Designing a nanobody against a PaaI family thioesterase

The target is a PaaI family thioesterase from Brevibacterium: MIRKYRPVHGGAHVVIAESLASLHSYFISGRPVVGVDLNATHVRAAKDGHVHATATLNHHGRTMINHEVRMTDDEGRLLSIVRITNMVLGAKR

The starting binder is a nanobody, numbered sequentially along its chain: QVQLVESGGGLVQAGGSLRLSCAASGNIHDLFVMGWYRQTPGSQRELVATILLSLDDPAGNTNYVDSVKGRFTISGDNAKNTVYLQMSSLKPEDTAVYYCNLASVDLDSGALDAYWGQGTQVTVSS

Co-folded model of the target and the binder:
């Protein structure tokens, strides 16, 4: 899944990544989710211009969903890698 | 705030078709999901179908519960912030109140908000 975003405030990459992962988790589960784990690695400072966020689904279980989000600049250079785990609320056993 | 208005429910004979519509209005952020859920008395509201309307890539933007695959089609009109559920080959077990849902994310705050319509009754007679 590939997402393109217009310029965003600096330092907002983690918020964007978690938001995209959470929305996609809502889309595939049809249920509200909460974030239960997040790991971020920032490898390059953000500049003006567009940020390109690409979310990849790593795992879709009954209660846990894991994504990796890669944040790149307009030249395709990696800015951040964020891994997010969501828990599906109200899942029946 | 977002408001959702469903329409298109009603009474139909088994094997028939209905088309539900849901129009969203208000302050809808750049990223959002719309969907249809249904509920019978005494049960939890269950997912029917979802669609990612705000994506640049339309392929793979729909999701269905197994019991409606091949019979129901969710689609959207991004210009009108409207989703449709085309229901075909209807069965009595599809009888339920159908609810429209929208979930969106404010990228500035990271808040995910969800909104529900009032529901529209679908009744499938034998």
């Amino acid at each position: 899944m590939i997402r393109k975003y217009r310029p965003v405030h600096g330092g907002a990459h983690v918020v964007i990544a978690e938001s995209l992962a959470s929305l996609h988790s809502y889309f595939i589960s049809g249920r509200p989710v909460v974030g239960v784990d997040l790991n971020a690695t920032h490898v390059r400072a953000a500049k003006d211009g567009h940020v390109h966020a690409t979310a990849t689904l790593n795992h879709h279980g009954r209660t846990m969903i894991n994504h990796e989000v890669r944040m790149t600049d307009d030249e395709g250079r990696l800015l951040s890698i964020v891994r997010i785990t969501n828990m599906v609320l109200g899942a029946k056993r | 705030q977002v408001q959702l208005v469903e329409s298109g429910g009603g009474l139909v004979q088994a094997g028939g078709s209905l088309r539900l519509s849901c129009a969203a209005s208000g302050n809808i952020h750049d990223l959002f999901v719309m969907g249809w859920y249904r509920q019978t008395p005494g049960s939890q509201r269950e997912l029917v179908a979802t669609i990612l309307l705000s994506l640049d890539d339309p392929a793979g933007n729909t999701n269905y519960v197994d019991s409606v695959k091949g019979r129901f089609t969710i689609s959207g009109d991004n210009a009108k912030n409207t989703v449709y559920l085309q229901m075909s080959s209807l069965k009595p077990e599809d009888t339920a109140v159908y609810y429209c849902n929208l979930a969106s994310v404010d990228l500035d705050s990271g808040a995910l908000d969800a909104y529900w319509g009032q529901g529209t009754q679908v009744t499938v007679s034998s």

All structures and outcomes here are computed predictions, and none has been tested by experiment.

1. The first variant is p.Leu52Tyr/p.Asp56Ser, in the binder's CDR2 loop, where Leu52 rests against target Met1 and Phe27 and Asp56 grazes target Lys4. True or false: would it bind better than the starting design? Prediction: False, it would underperform, and the start remains the running best. No reliable pose emerges. Tyrosine may be too bulky for the leucine's place, but the two mutations cannot be judged separately.

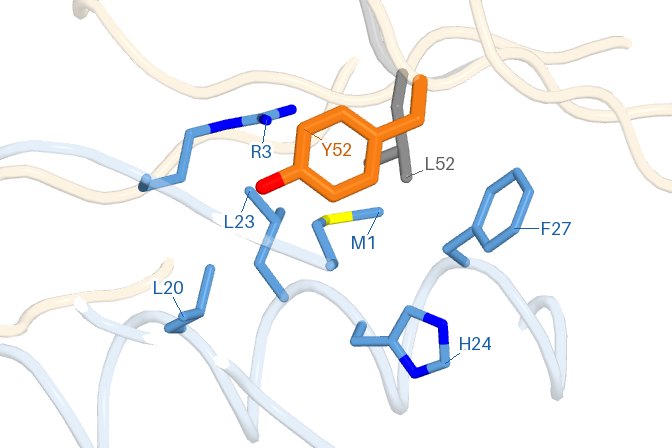
The site of p.Leu52Tyr, with the old side chain gray, the new one orange, and target residues including Met1 and Phe27 blue. Only one of the repeated predictions is pictured each time, with dashes for its possible hydrogen bonds; the text follows the consensus of the predictions, so the two can differ.

2. In CDR1, binder Leu31 lies against target Tyr5 and Leu23. Is binding lower or higher after p.Leu31Met? Prediction: Neither; it is essentially the same, and leucine stays. Methionine keeps target Leu23 and trades Tyr5 for Ile2, Lys4 and Leu20, suggesting that either hydrophobic side chain can cover this patch.

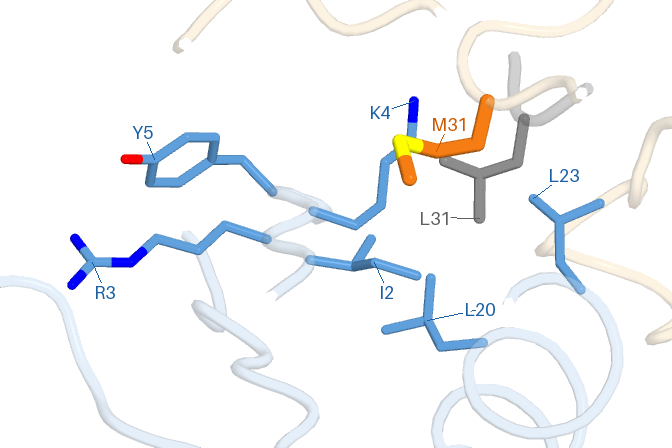
The mutation p.Leu31Met among target Ile2, Lys4, Tyr5, Leu20 and Leu23.

3. Binder Val33, also in CDR1, sits against Leu23 and Phe27 on the target helix. How does p.Val33Pro change binding? Prediction: It erodes binding severely and is dropped. The binder has no dependable placement. Proline restricts the backbone and removes its amide hydrogen, which may distort this part of the binding face.

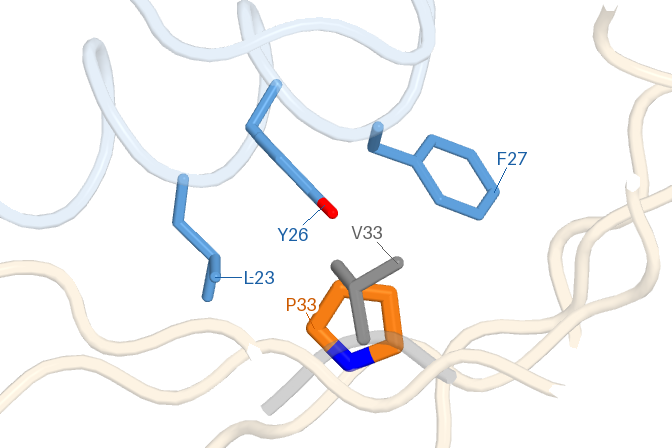
The mutation p.Val33Pro beside target Leu23, Tyr26 and Phe27.

4. Take p.Val33Leu/p.Ala103Met, which enlarges both that valine and Ala103, a CDR3 residue touching target Tyr26. True or false: would it outperform the running best? Prediction: False, it would bind less well and is set aside. Leu33 adds contact with target Tyr26 and Met103 retains it, but binder Thr50 loses its hydrogen bond to the backbone of target Phe27. The added bulk may push the surfaces out of register.

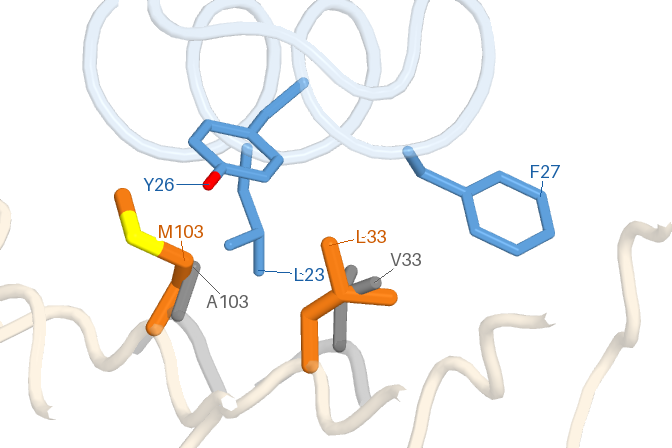
The pair p.Val33Leu/p.Ala103Met with target Leu23, Tyr26 and Phe27.

5. Binder Val33 meets target Leu23 and Phe27, while Leu107 in CDR3 meets target Tyr5 and Ile16. Is binding lower or higher after p.Val33Ile/p.Leu107Tyr? Prediction: Much lower, so neither is kept. Without a trustworthy pose, contacts cannot explain the loss. A tight fit around Val33 would agree with variants 3 and 4, though Tyr107 could also be responsible.

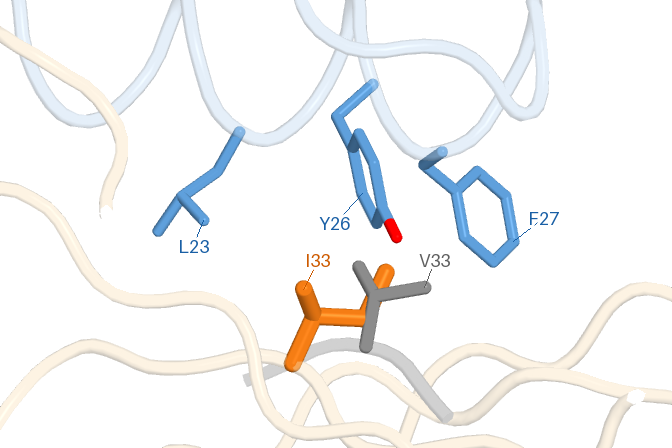
The mutation p.Val33Ile beside target Leu23, Tyr26 and Phe27.

6. In CDR3, binder Val105 contacts target Ser19 and Leu23, and Ser109 brushes target Val15. What does p.Val105Pro/p.Ser109Arg do to binding? Prediction: It boosts binding, giving a new running best. Pro105 stays on target Leu23, and Arg109 still only brushes Val15. Elsewhere, binder Asp30 gains a salt bridge to target Arg3, binder Leu31 reaches the same arginine, and binder Val33 reaches target Tyr26. Proline may stiffen the loop in a shape that seats CDR1 better, although neither mutation is tested alone.

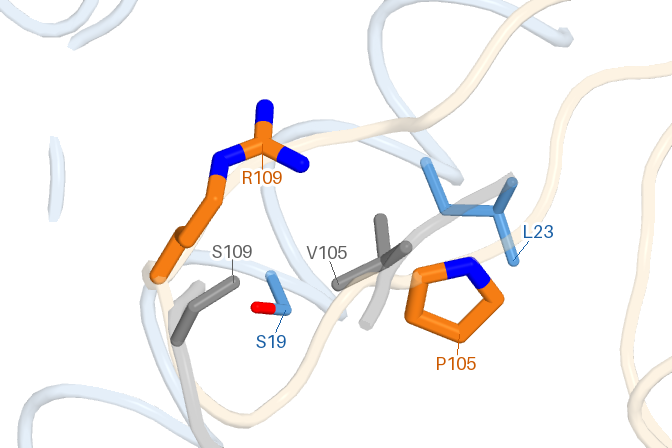
The pair p.Val105Pro/p.Ser109Arg with target Ser19 and Leu23.

7. Binder Phe32 in CDR1 makes only glancing contact with target Leu23. True or false: would p.Phe32Tyr outperform the running best? Prediction: False, the two would tie, and phenylalanine stays. Tyrosine touches Leu23 just as lightly, so its hydroxyl appears to add nothing to the interface.

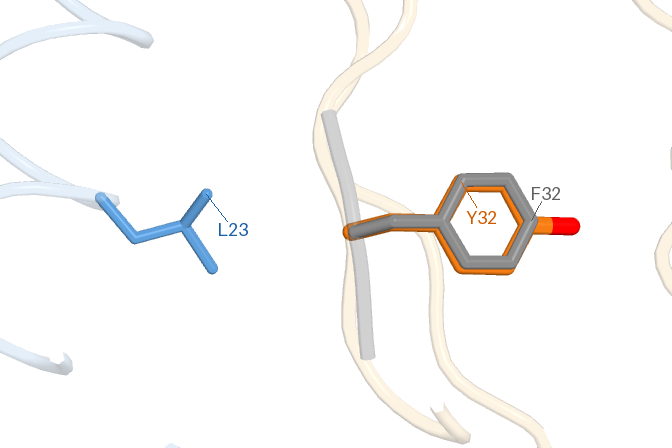
The mutation p.Phe32Tyr near target Leu23.

8. In CDR3, the backbone of binder Ala111 hydrogen-bonds to target Ser19, while Ala114 has no lasting target contact. Is binding lower or higher after p.Ala111Gly/p.Ala114Asn? Prediction: Higher, and both are carried forward. The Gly111 backbone bonds to target Glu18 as well as Ser19, and Asn114 hydrogen-bonds to target Tyr26, though binder Leu52 loses its packing against target Met1. Glycine's flexibility may help the loop approach the helix, but either mutation could contribute.

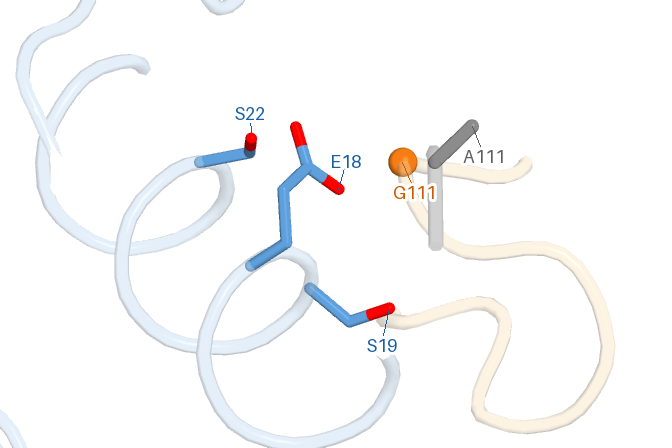
The mutation p.Ala111Gly beside target Glu18, Ser19 and Ser22.

9. Binder Arg109 skims target Val15, and Gly111 bonds through its backbone to target Glu18 and Ser19. How does p.Arg109Leu/p.Gly111Leu change binding? Prediction: It erodes binding, so the running best stands. Leu109 finds no stable partner, and Leu111 merely grazes target Ser19. The likely cost is the lost backbone hydrogen bonding, with no hydrophobic packing gained in return.

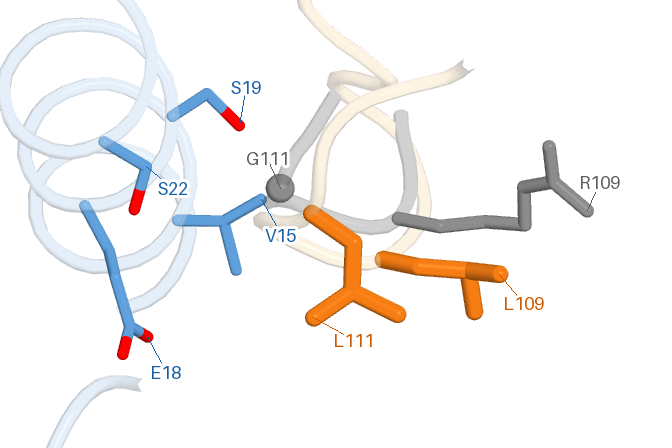
The pair p.Arg109Leu/p.Gly111Leu with target Val15, Glu18, Ser19 and Ser22.

10. Binder Thr50 in CDR2 presses against target Phe27 and hydrogen-bonds to its backbone. True or false: would p.Thr50Ala outperform the running best? Prediction: True, it would, and it becomes the running best. Alanine keeps the Phe27 contact without the hydrogen bond, and binder Val33 loses its packing against target Tyr26. These contacts do not explain the gain. Perhaps a smaller side chain fits more easily, or burying the hydroxyl costs more than its bond repays.

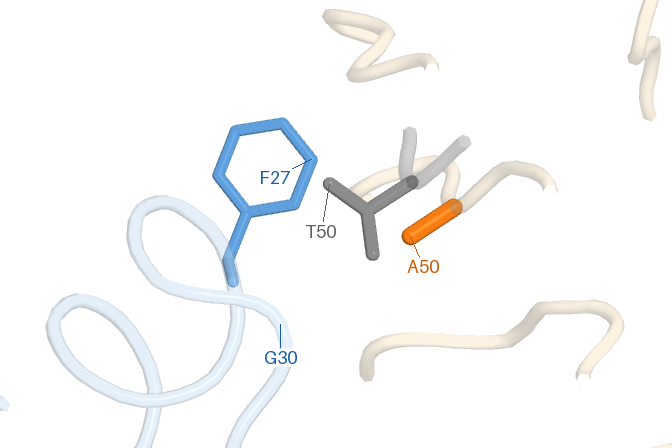
The mutation p.Thr50Ala beside target Phe27 and Gly30.

11. Binder His29 in CDR1 lightly touches target Tyr5, and Ser54 in CDR2 hydrogen-bonds to target Arg3. Is binding lower or higher after p.His29Ser/p.Ser54Glu? Prediction: Neither; it is about the same, and the pair is not kept. Ser29 has no steady partner, Glu54 only grazes target Ile2, and binder Asp56 loses its salt bridge to target Arg3. These polar links may be worth little, possibly because water competes for them.

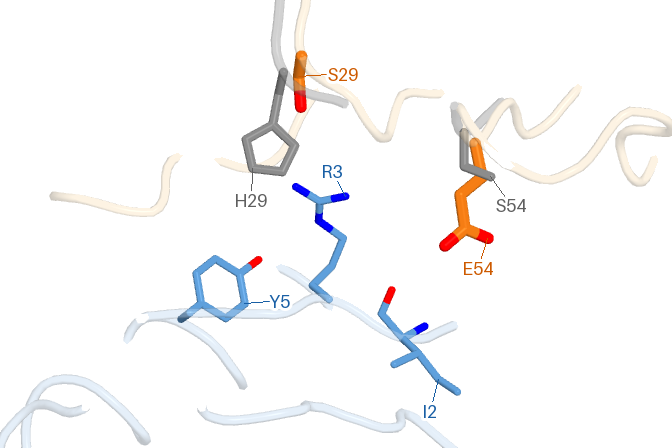
The pair p.His29Ser/p.Ser54Glu with target Ile2, Arg3 and Tyr5.

12. Binder Asn101 and Ala103 in CDR3 both lie against target Tyr26, and Asn101 also hydrogen-bonds to it. What does p.Asn101His/p.Ala103Phe do to binding? Prediction: It erodes binding sharply and is discarded. The new residues preserve those interactions, and binder Tyr37 also settles against Tyr26. However, binder Asn63 loses its hydrogen bond to the backbone of target Ile28, and binder Leu31 loses its packing against target Met1. As in variant 4, bulk around Tyr26 seems to disturb contacts farther away.

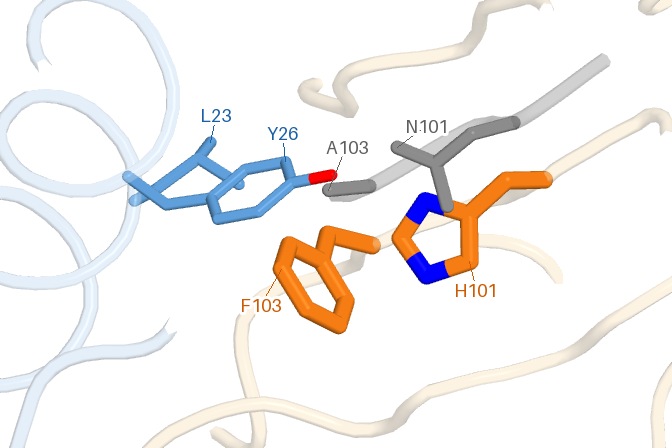
The pair p.Asn101His/p.Ala103Phe with target Leu23 and Tyr26.

13. In the running best, binder Asn114 now only skims target Tyr26. True or false: would the reversion p.Asn114Ala bind better? Prediction: False, the two would tie, and asparagine stays. Ala114 makes no lasting contact, while binder Val33 regains target Tyr26. Asn114 appears dispensable here, which points to Gly111 as the likelier source of the gain in variant 8.

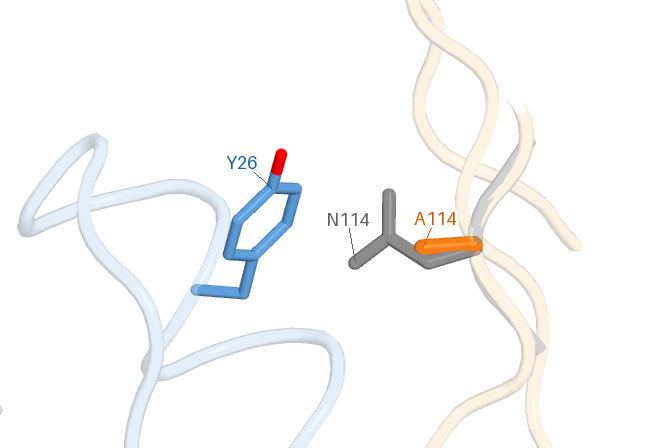
The mutation p.Asn114Ala near target Tyr26.

14. Binder Asp30 in CDR1 now just brushes target Arg3, and Gly110 in CDR3 lightly touches target Val15, Glu18 and Ser19. Is binding lower or higher after p.Asp30Glu/p.Gly110Leu? Prediction: Lower, so both are dropped. Glu30 grazes target Arg3 and Lys4, Leu110 rests on target Val15 and Glu18, and binder Val33 picks up target Tyr26. The added contacts do not account for the loss; replacing glycine may strain the loop.

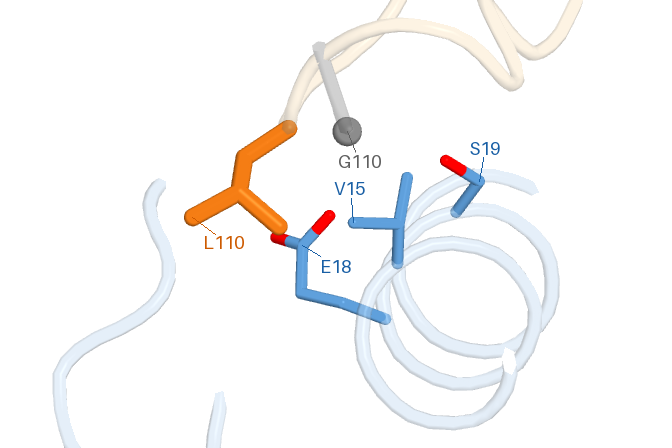
The mutation p.Gly110Leu beside target Val15, Glu18 and Ser19.

15. Binder Asp56 forms a salt bridge with target Arg3, and Leu107 leans on target Tyr5 and Ile16. How does p.Asp56Gly/p.Leu107Val change binding? Prediction: It leaves binding about as is and is not adopted. Gly56 loses the bridge, and Val107 only skims target Val15, Ile16 and Ser19. Binder Leu31 loses its packing against target Met1 and Arg3, and binder Asp106 its backbone bond to target Ser19, while binder Pro105 gains target Leu20. Either that gain compensates or the lost contacts matter little.

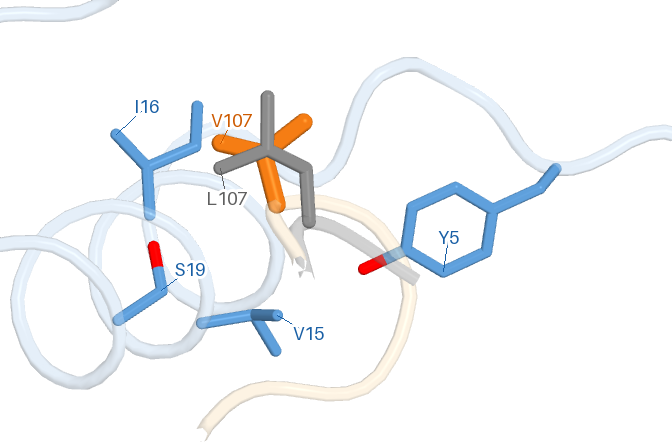
The mutation p.Leu107Val among target Tyr5, Val15, Ile16 and Ser19.

16. Binder Phe32 in CDR1 and Ser104 in CDR3 each scarcely reach target Leu23. True or false: would p.Phe32Leu/p.Ser104Arg outperform the running best? Prediction: False, the two would tie, and the running best stands. Both replacements make equally faint contact with Leu23, which probably explains why such different side chains are tolerated.

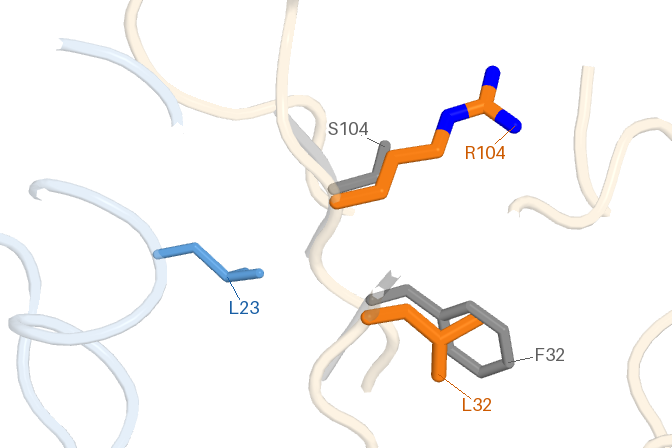
The pair p.Phe32Leu/p.Ser104Arg near target Leu23.

The overall best is variant 10, with this sequence: QVQLVESGGGLVQAGGSLRLSCAASGNIHDLFVMGWYRQTPGSQRELVAAILLSLDDPAGNTNYVDSVKGRFTISGDNAKNTVYLQMSSLKPEDTAVYYCNLASPDLDRGGLDNYWGQGTQVTVSS

It carries p.Thr50Ala/p.Val105Pro/p.Ser109Arg/p.Ala111Gly/p.Ala114Asn. It is predicted to bind far better than the start, and its interface is modelled with confidence.

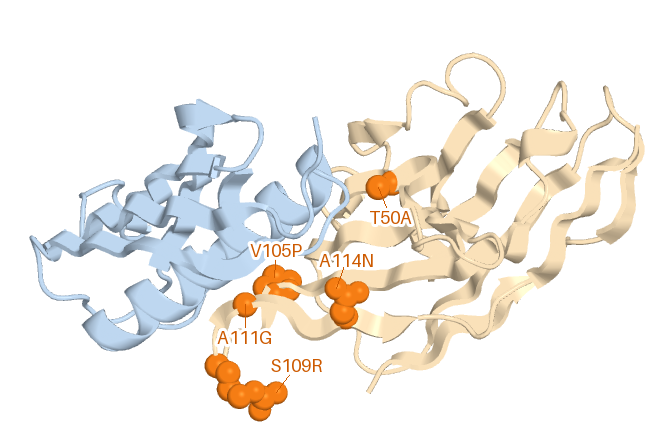
The whole final complex, with the target pale blue, the binder pale orange, and side chains that differ from the start as orange spheres.

What, then, does this target want from a binder? The predictions favor a close, largely hydrophobic fit around its helix residues Leu23, Tyr26 and Phe27. Binder Leu31, Val33, Pro105 and Leu112 cover Leu23, while Val33, Ala50 and Leu52 meet Phe27. Tyr26 is served by the binder's small Ala103 and by hydrogen bonds from Asn101 and Tyr37. In the binder's framework, Tyr37 and Asn63 supply polar groups that bond to the target backbone at the helix's end and the loop beyond.

Within the binder, the predictions favor alanine at 50 and, on evidence from paired mutations, proline at 105 and glycine at 110 and 111, where the loop runs past target Glu18 and Ser19. They disfavor proline at 33 and the combinations that add bulk at 33, 52, 101, 103, 110 or 111. Binder positions 29, 32, 104 and 114 appear tolerant, and the polar links to target Arg3 seem optional. Overall, the predictions favor compact side chains and a well-seated loop over larger residues that merely add contacts.